User: The target is a DUF5615 domain-containing protein from Chloroflexota, possibly just one domain of it: MRLLIDEMWPRFVAQALRERGHDVVSVAERHDLRTRPDAVILAAAVAEGRVVVTENAKDFRPMAQAELRAGRPYPACIFTDDQTWLRTRSGARAGGRLVTALDALLTSGEDVEGELWLSPID

The starting binder is a nanobody (VHH): EVQLVESGGGLVQAGGSLRLSCVASGIITDSNPLAWYRQPPGNERDWVATIYGSIIAYADSVKGRFTVSRDNAKNTLYLQMNSLEPEDTATYYCWDYLRAIWGQGTLVTVSS

Co-folded model of the target and the binder:
Amino acid sequence: MRLLIDEMWPRFVAQALRERGHDVVSVAERHDLRTRPDAVILAAAVAEGRVVVTENAKDFRPMAQAELRAGRPYPACIFTDDQTWLRTRSGARAGGRLVTALDALLTSGEDVEGELWLSPID
Amino acid sequence: EVQLVESGGGLVQAGGSLRLSCVASGIITDSNPLAWYRQPPGNERDWVATIYGSIIAYADSVKGRFTVSRDNAKNTLYLQMNSLEPEDTATYYCWDYLRAIWGQGTLVTVSS
């Protein structure tokens, strides 16, 4: 499984996962995707065979549901819910916890069909 | 070996309209995300519009004036450009996300 991580998460997350042998890129590393609407990010992810990792389910789910309603495949997404994935005291995301959880998921060999609501490990 | 060929560019007065076409030499479907970009003289290529199935997005600068559409039976992507302004002067490119290829471009010049 190949991932595209939303720029709301620190860019080191993708780097750390690549160091573990996974095919992961960040929107923050992609000049062509930075500051683009979520529709553009989803289109690029689908075309590249990547699953989007994002906190922004309220924007991505309606687009994915519209594709399913039209008889097309549901674009796979991994969601990191804000209530489950708390920010640090400085307001930054705890990227190390995301690296741990995504590494476990990618190592498991599990495919994501539709949407997955990712839980932190510990 | 799929190619993209843009056409429909030209010289137009401000307030005018043009319709651009991008013909693919291979099959495109609603699951094939496509986009229009433009490159103003002396500047970098900039995103204009994306179409992917039922999903359509526009750059803020063209919302309400430009409409992207596709005809899969003709393997063609369209850009309808209305209320053109001199700032719309650029070479317009189509982009196929799936194949990661650009067209050769079509020049649009908007005179005041």

Where do they meet?

Model: All structures and outcomes here come from computation, so none reflects a measured affinity. Numbering is sequential along each chain rather than by an antibody scheme.

The site is a largely nonpolar helical surface comprising target A39, V40, L42, A43, A44, V46, A47, M63, A66 and E67, bordered by loop residues R36, P37, R72 and P73.

In the binder's CDR1, D30 forms a salt bridge with target R72, and P33 rests on A43. In CDR2, Y52 covers target A43 and V46, S54 hydrogen-bonds to E67, and I55 lies against A39, M63 and E67. Y97 in CDR3 meets target A44. From the framework, D46 pairs with target R36, while W47 covers R36, P37 and V40.

User: The first trial makes the binder substitutions P33I/A57W. What happens?

Model: The pair is predicted to diminish binding greatly. The variant has no reliable placement on the target. Binder P33 originally sits on target A43, and A57 in CDR2 only grazes A39. Both replacements are larger and may crowd the helix, but their effects cannot be separated.

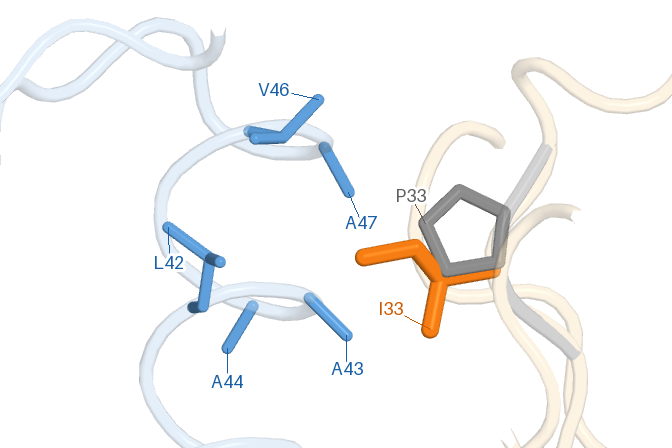
P33I near target A43, V46 and A47, with the old side chain in gray, the new one in orange and target residues in blue. Dashes in these pictures mark polar contacts in a single prediction; only those that persist from model to model count as bonds in the text.

User: What about I55S/L98W?

Model: These are predicted to diminish binding sharply, leaving the pose uncertain. Serine removes most of the nonpolar surface that binder I55 offers target A39, M63 and E67. In CDR3, tryptophan adds a large ring where L98 just brushes target A47. Either could be responsible.

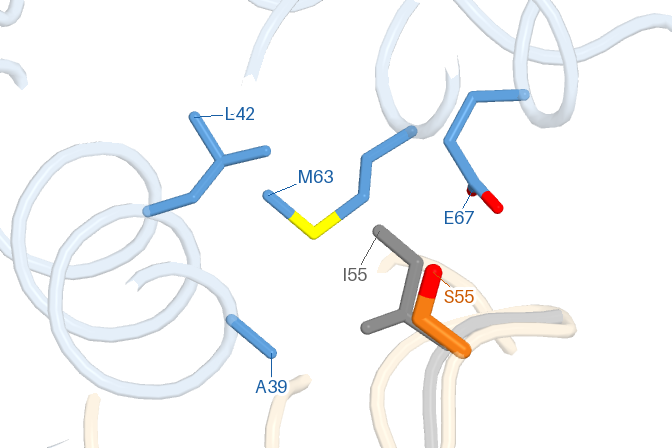
I55S with target A39, L42, M63 and E67.

User: And D30Q/I55L?

Model: Again, the substitutions are predicted to diminish binding greatly, and no dependable pose emerges. Glutamine lacks the charge for binder D30's salt bridge to target R72. Leucine keeps the size of I55 but branches differently, which could alter its fit against target M63. The trial isolates neither effect.

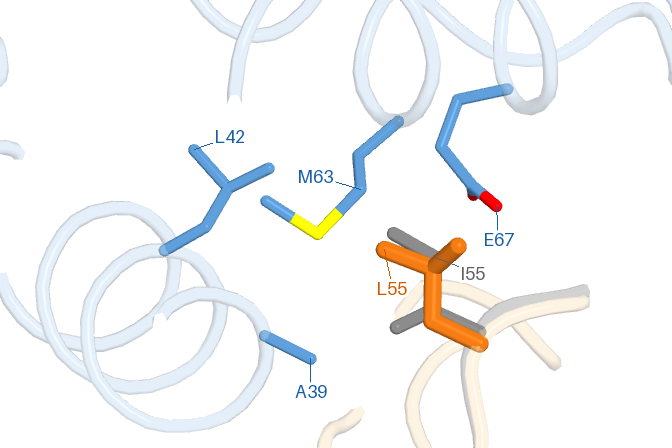
I55L with target A39, L42, M63 and E67.

User: What does L98I do alone?

Model: It is predicted to boost binding, and this variant becomes the best design so far. Where binder L98 only skims target A47, I98 settles against it. Isoleucine branches closer to the backbone, which probably puts nonpolar surface where the short alanine side chain can reach it.

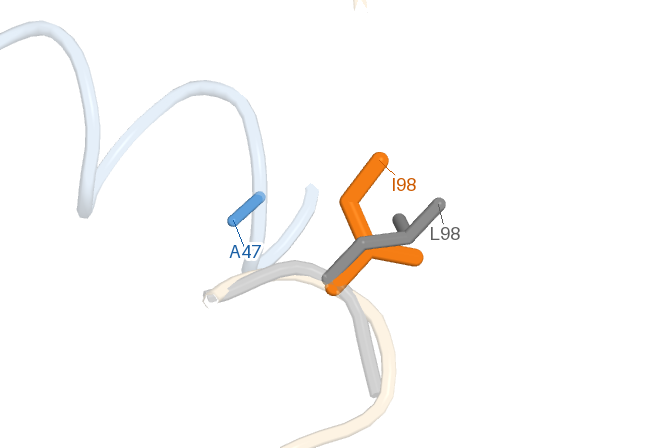
L98I beside target A47.

User: With I98 in place, how does Y52W/Y97F fare?

Model: It is predicted to diminish binding severely. In the best design so far, binder Y52 covers target A43 and V46, and Y97 covers A44 and A47, but the variant cannot be placed with confidence. The wider tryptophan may not fit, or the hydroxyl lost at 97 may matter.

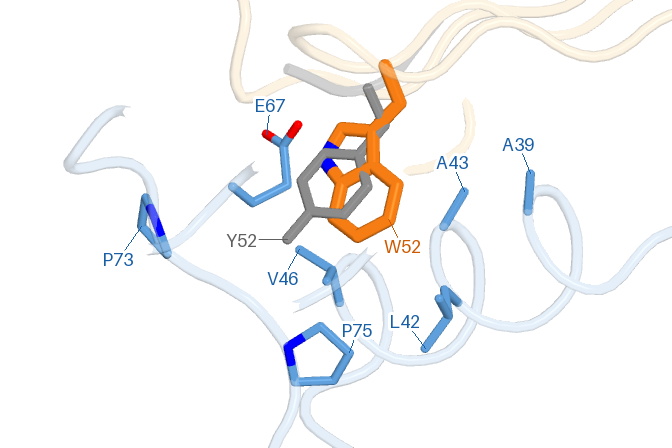
Y52W among target L42, A43, V46, E67 and P73.

User: What about G53L in CDR2?

Model: This single substitution is predicted to diminish binding greatly, with no trustworthy pose remaining. Binder G53 lies at the edge of contact with target E67 and R72. There may be little room for a side chain, or the loop may need a backbone shape that glycine adopts most easily.

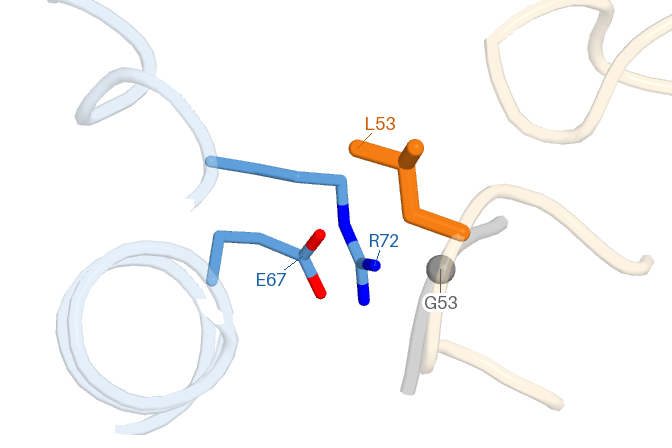
G53L near target E67 and R72.

User: And S31R/Y52M?

Model: Together they are predicted to boost binding, so both join I98 in the best design so far. In CDR1, binder S31 hardly reaches target R72 and P73, whereas R31 lies against both. Arginine beside arginine offers no charge attraction, so its long side chain is the likelier asset. Flexible, nonpolar M52 keeps tyrosine's contacts with target A43 and V46 and also reaches L42. Either or both could supply the gain.

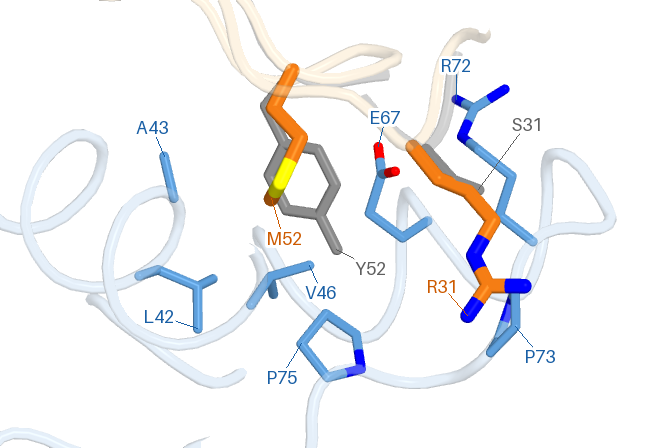
S31R/Y52M with target L42, A43, V46, R72 and P73.

User: How does G53S/I98V compare with that design?

Model: The combination is predicted to diminish binding steeply, and its position on the target is unresolved. Valine shortens the binder side chain resting on target A47, while serine adds one near E67 and R72. The result agrees with a need for glycine at 53, though valine could also contribute.

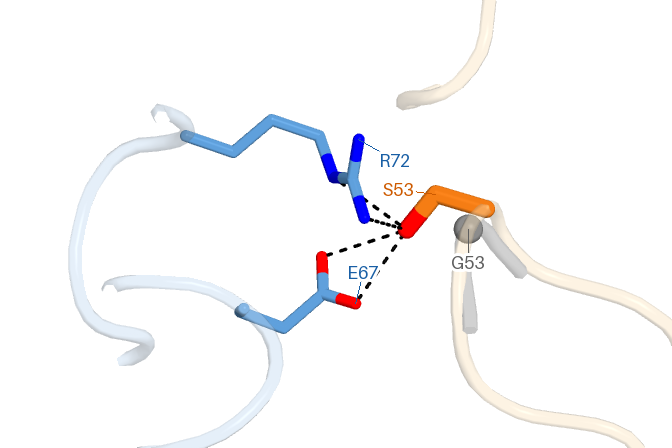
G53S near target E67 and R72.

User: What happens with M52R/I98M?

Model: They are predicted to diminish binding greatly, and the nanobody adopts a different pose. Binder R52 hydrogen-bonds to target T35 instead of covering L42, A43 and V46. M98 makes no lasting contact, so the one with target A47 is gone. A charge plausibly suits that nonpolar patch poorly, but the substitution at 98 may share responsibility.

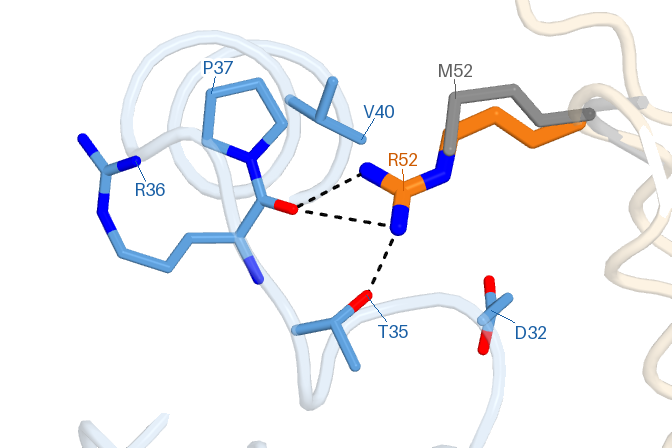
M52R with target T35, R36, P37 and V40.

User: What about D30E/A100Q?

Model: This pair is predicted to boost binding and is carried into the best design so far. Binder E30 still lies against target R72, but without the salt bridge D30 makes. Position 100 in CDR3 has no persistent target contact as either alanine or glutamine. The contacts don't explain the gain, though they suggest that the salt bridge is dispensable.

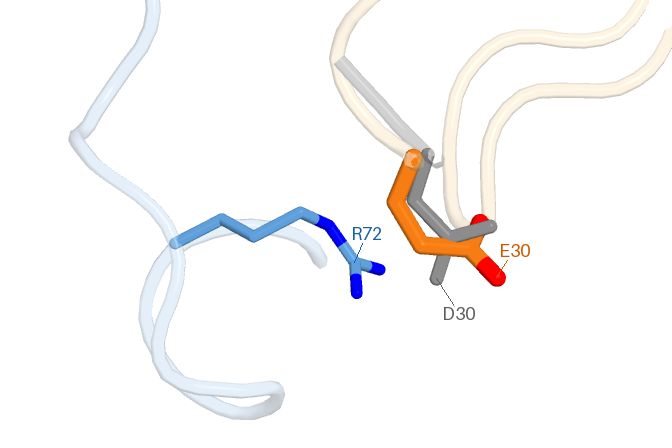
D30E beside target R72.

User: And P33D on that background?

Model: By itself it is predicted to diminish binding drastically, leaving no credible pose. Binder P33 rests on target A43 and A47, whose methyl groups cannot compensate for burying a charge. Replacing proline also frees the backbone. Since the earlier variant with nonpolar isoleucine fares poorly too, the compact, rigid ring may itself matter.

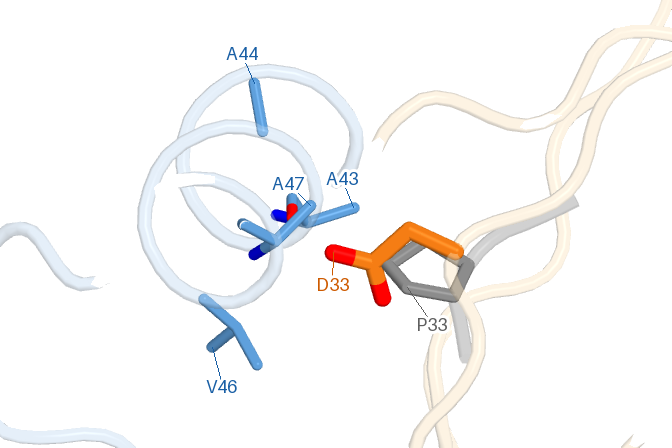
P33D near target A43, A44, V46 and A47.

User: What does S54R/I56T do?

Model: It is predicted to diminish binding greatly, and the pose becomes uncertain. Binder S54 makes hydrogen bonds to target E67, including a backbone one. Arginine could in principle pair with glutamate, but may be too long for that close geometry. Neighboring I56 has no regular target contact, yet changing it could affect CDR2's shape.

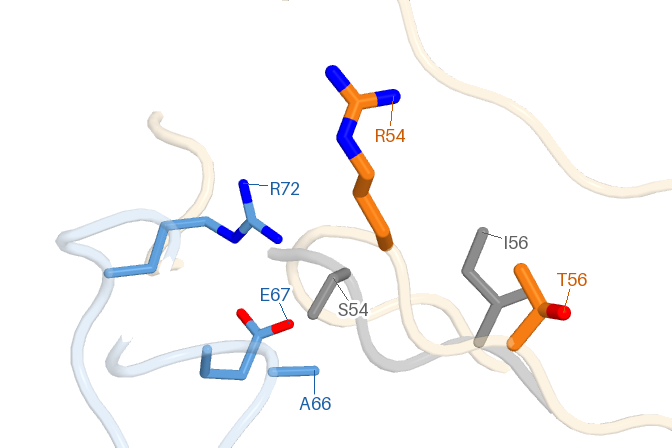
S54R/I56T with target A66, E67 and R72.

User: How about E30D/I55F?

Model: These substitutions are predicted to diminish binding strongly. Binder D30 restores the salt bridge to target R72, while F55 keeps M63 and E67 but loses A39. Elsewhere, binder P33 loses target A47, Y97 trades A44 for A43, and M52 picks up L42, a contact absent from the best design so far. The aromatic ring may be nudging the interface out of register, although the reversal at 30 could also contribute.

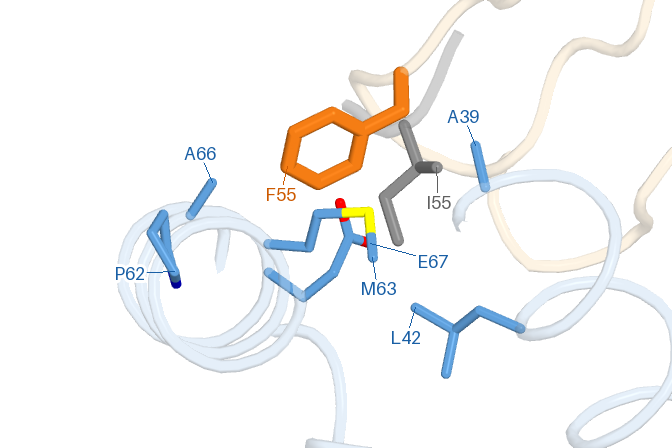
I55F with target A39, L42, M63, A66 and E67.

User: What about T50M in CDR2?

Model: It is predicted to leave binding about unchanged, so it is not kept. Binder T50 only brushes target V40 and A43, whereas M50 lies against both and A39. Meanwhile, binder Y97 loses target A44, which may offset the added packing.

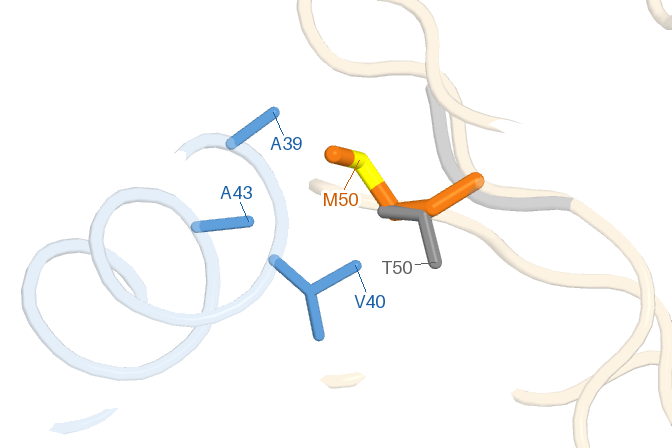
T50M with target A39, V40 and A43.

User: And R31M?

Model: Predicted binding stays much the same, and R31 is retained. Binder M31 keeps the contact with target R72 and exchanges P73 for E67, while M52 gains L42. This suggests that position 31 needs no positive charge, as another long side chain serves about equally well.

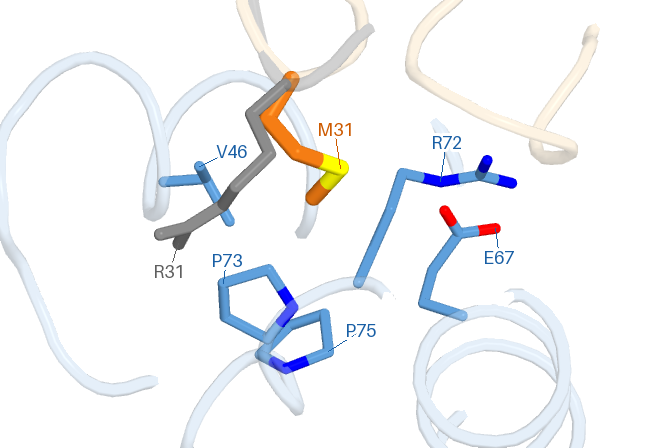
R31M with target E67, R72 and P73.

User: What does I55K do?

Model: It is predicted to diminish binding greatly. The pose changes, and binder K55 ends up near the similarly charged target R36, replacing isoleucine's contacts with A39, M63 and E67. Together with the serine, leucine and phenylalanine variants, this suggests a preference for isoleucine's nonpolar shape, though only lysine is tested alone.

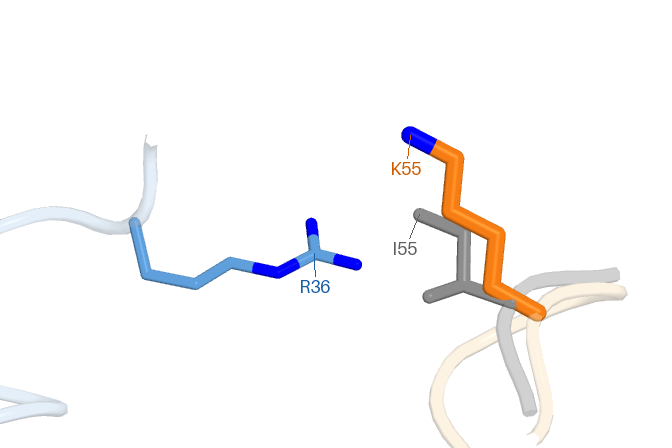
I55K near target R36.

User: Which design is best overall?

Model: The one carrying D30E/S31R/Y52M/L98I/A100Q. Its interface is modelled confidently, and the substitutions together are predicted to boost binding greatly over the start.

Its sequence is: EVQLVESGGGLVQAGGSLRLSCVASGIITERNPLAWYRQPPGNERDWVATIMGSIIAYADSVKGRFTVSRDNAKNTLYLQMNSLEPEDTATYYCWDYIRQIWGQGTLVTVSS

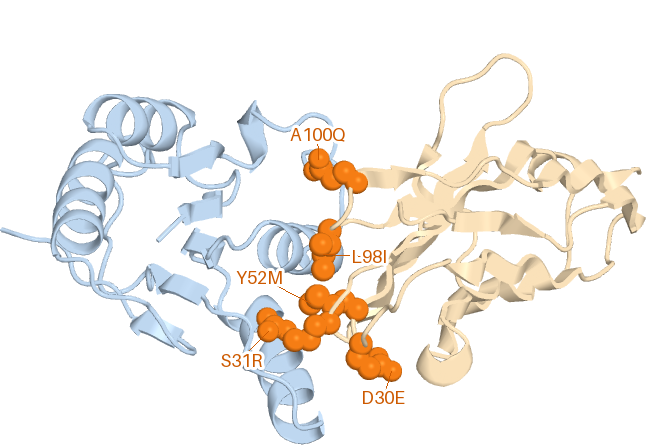
The final complex, with the target in pale blue, the binder in pale orange and side chains that differ from the start as orange spheres.

User: So what does this target want from a binder?

Model: The predictions favor closely fitted, mostly nonpolar side chains over the alanine-rich helix. Binder P33 covers target A43 and A47, M52 covers A43 and V46, Y97 covers A44 and A47, and I98 adds to A47. Binder I55 spans target A39, M63 and E67. W47 lies over target R36, P37 and V40, with binder A57 also on P37, though W47's importance is untested.

At the polar edge, they favor a small hydrogen-bonding S54 facing target E67, glycine at binder position 53, and a long side chain at 31, arginine or methionine, beside target R72. Binder E30 also meets R72, with no salt bridge needed.

They disfavor charge at binder positions 33 and 55, and bulk at 53. With less certainty, because those trials combine substitutions, they also disfavor arginine at 52 or 54 and larger rings at 52, 55 or 98. Extra contacts or a restored salt bridge do not necessarily raise predicted binding when the existing fit is disturbed.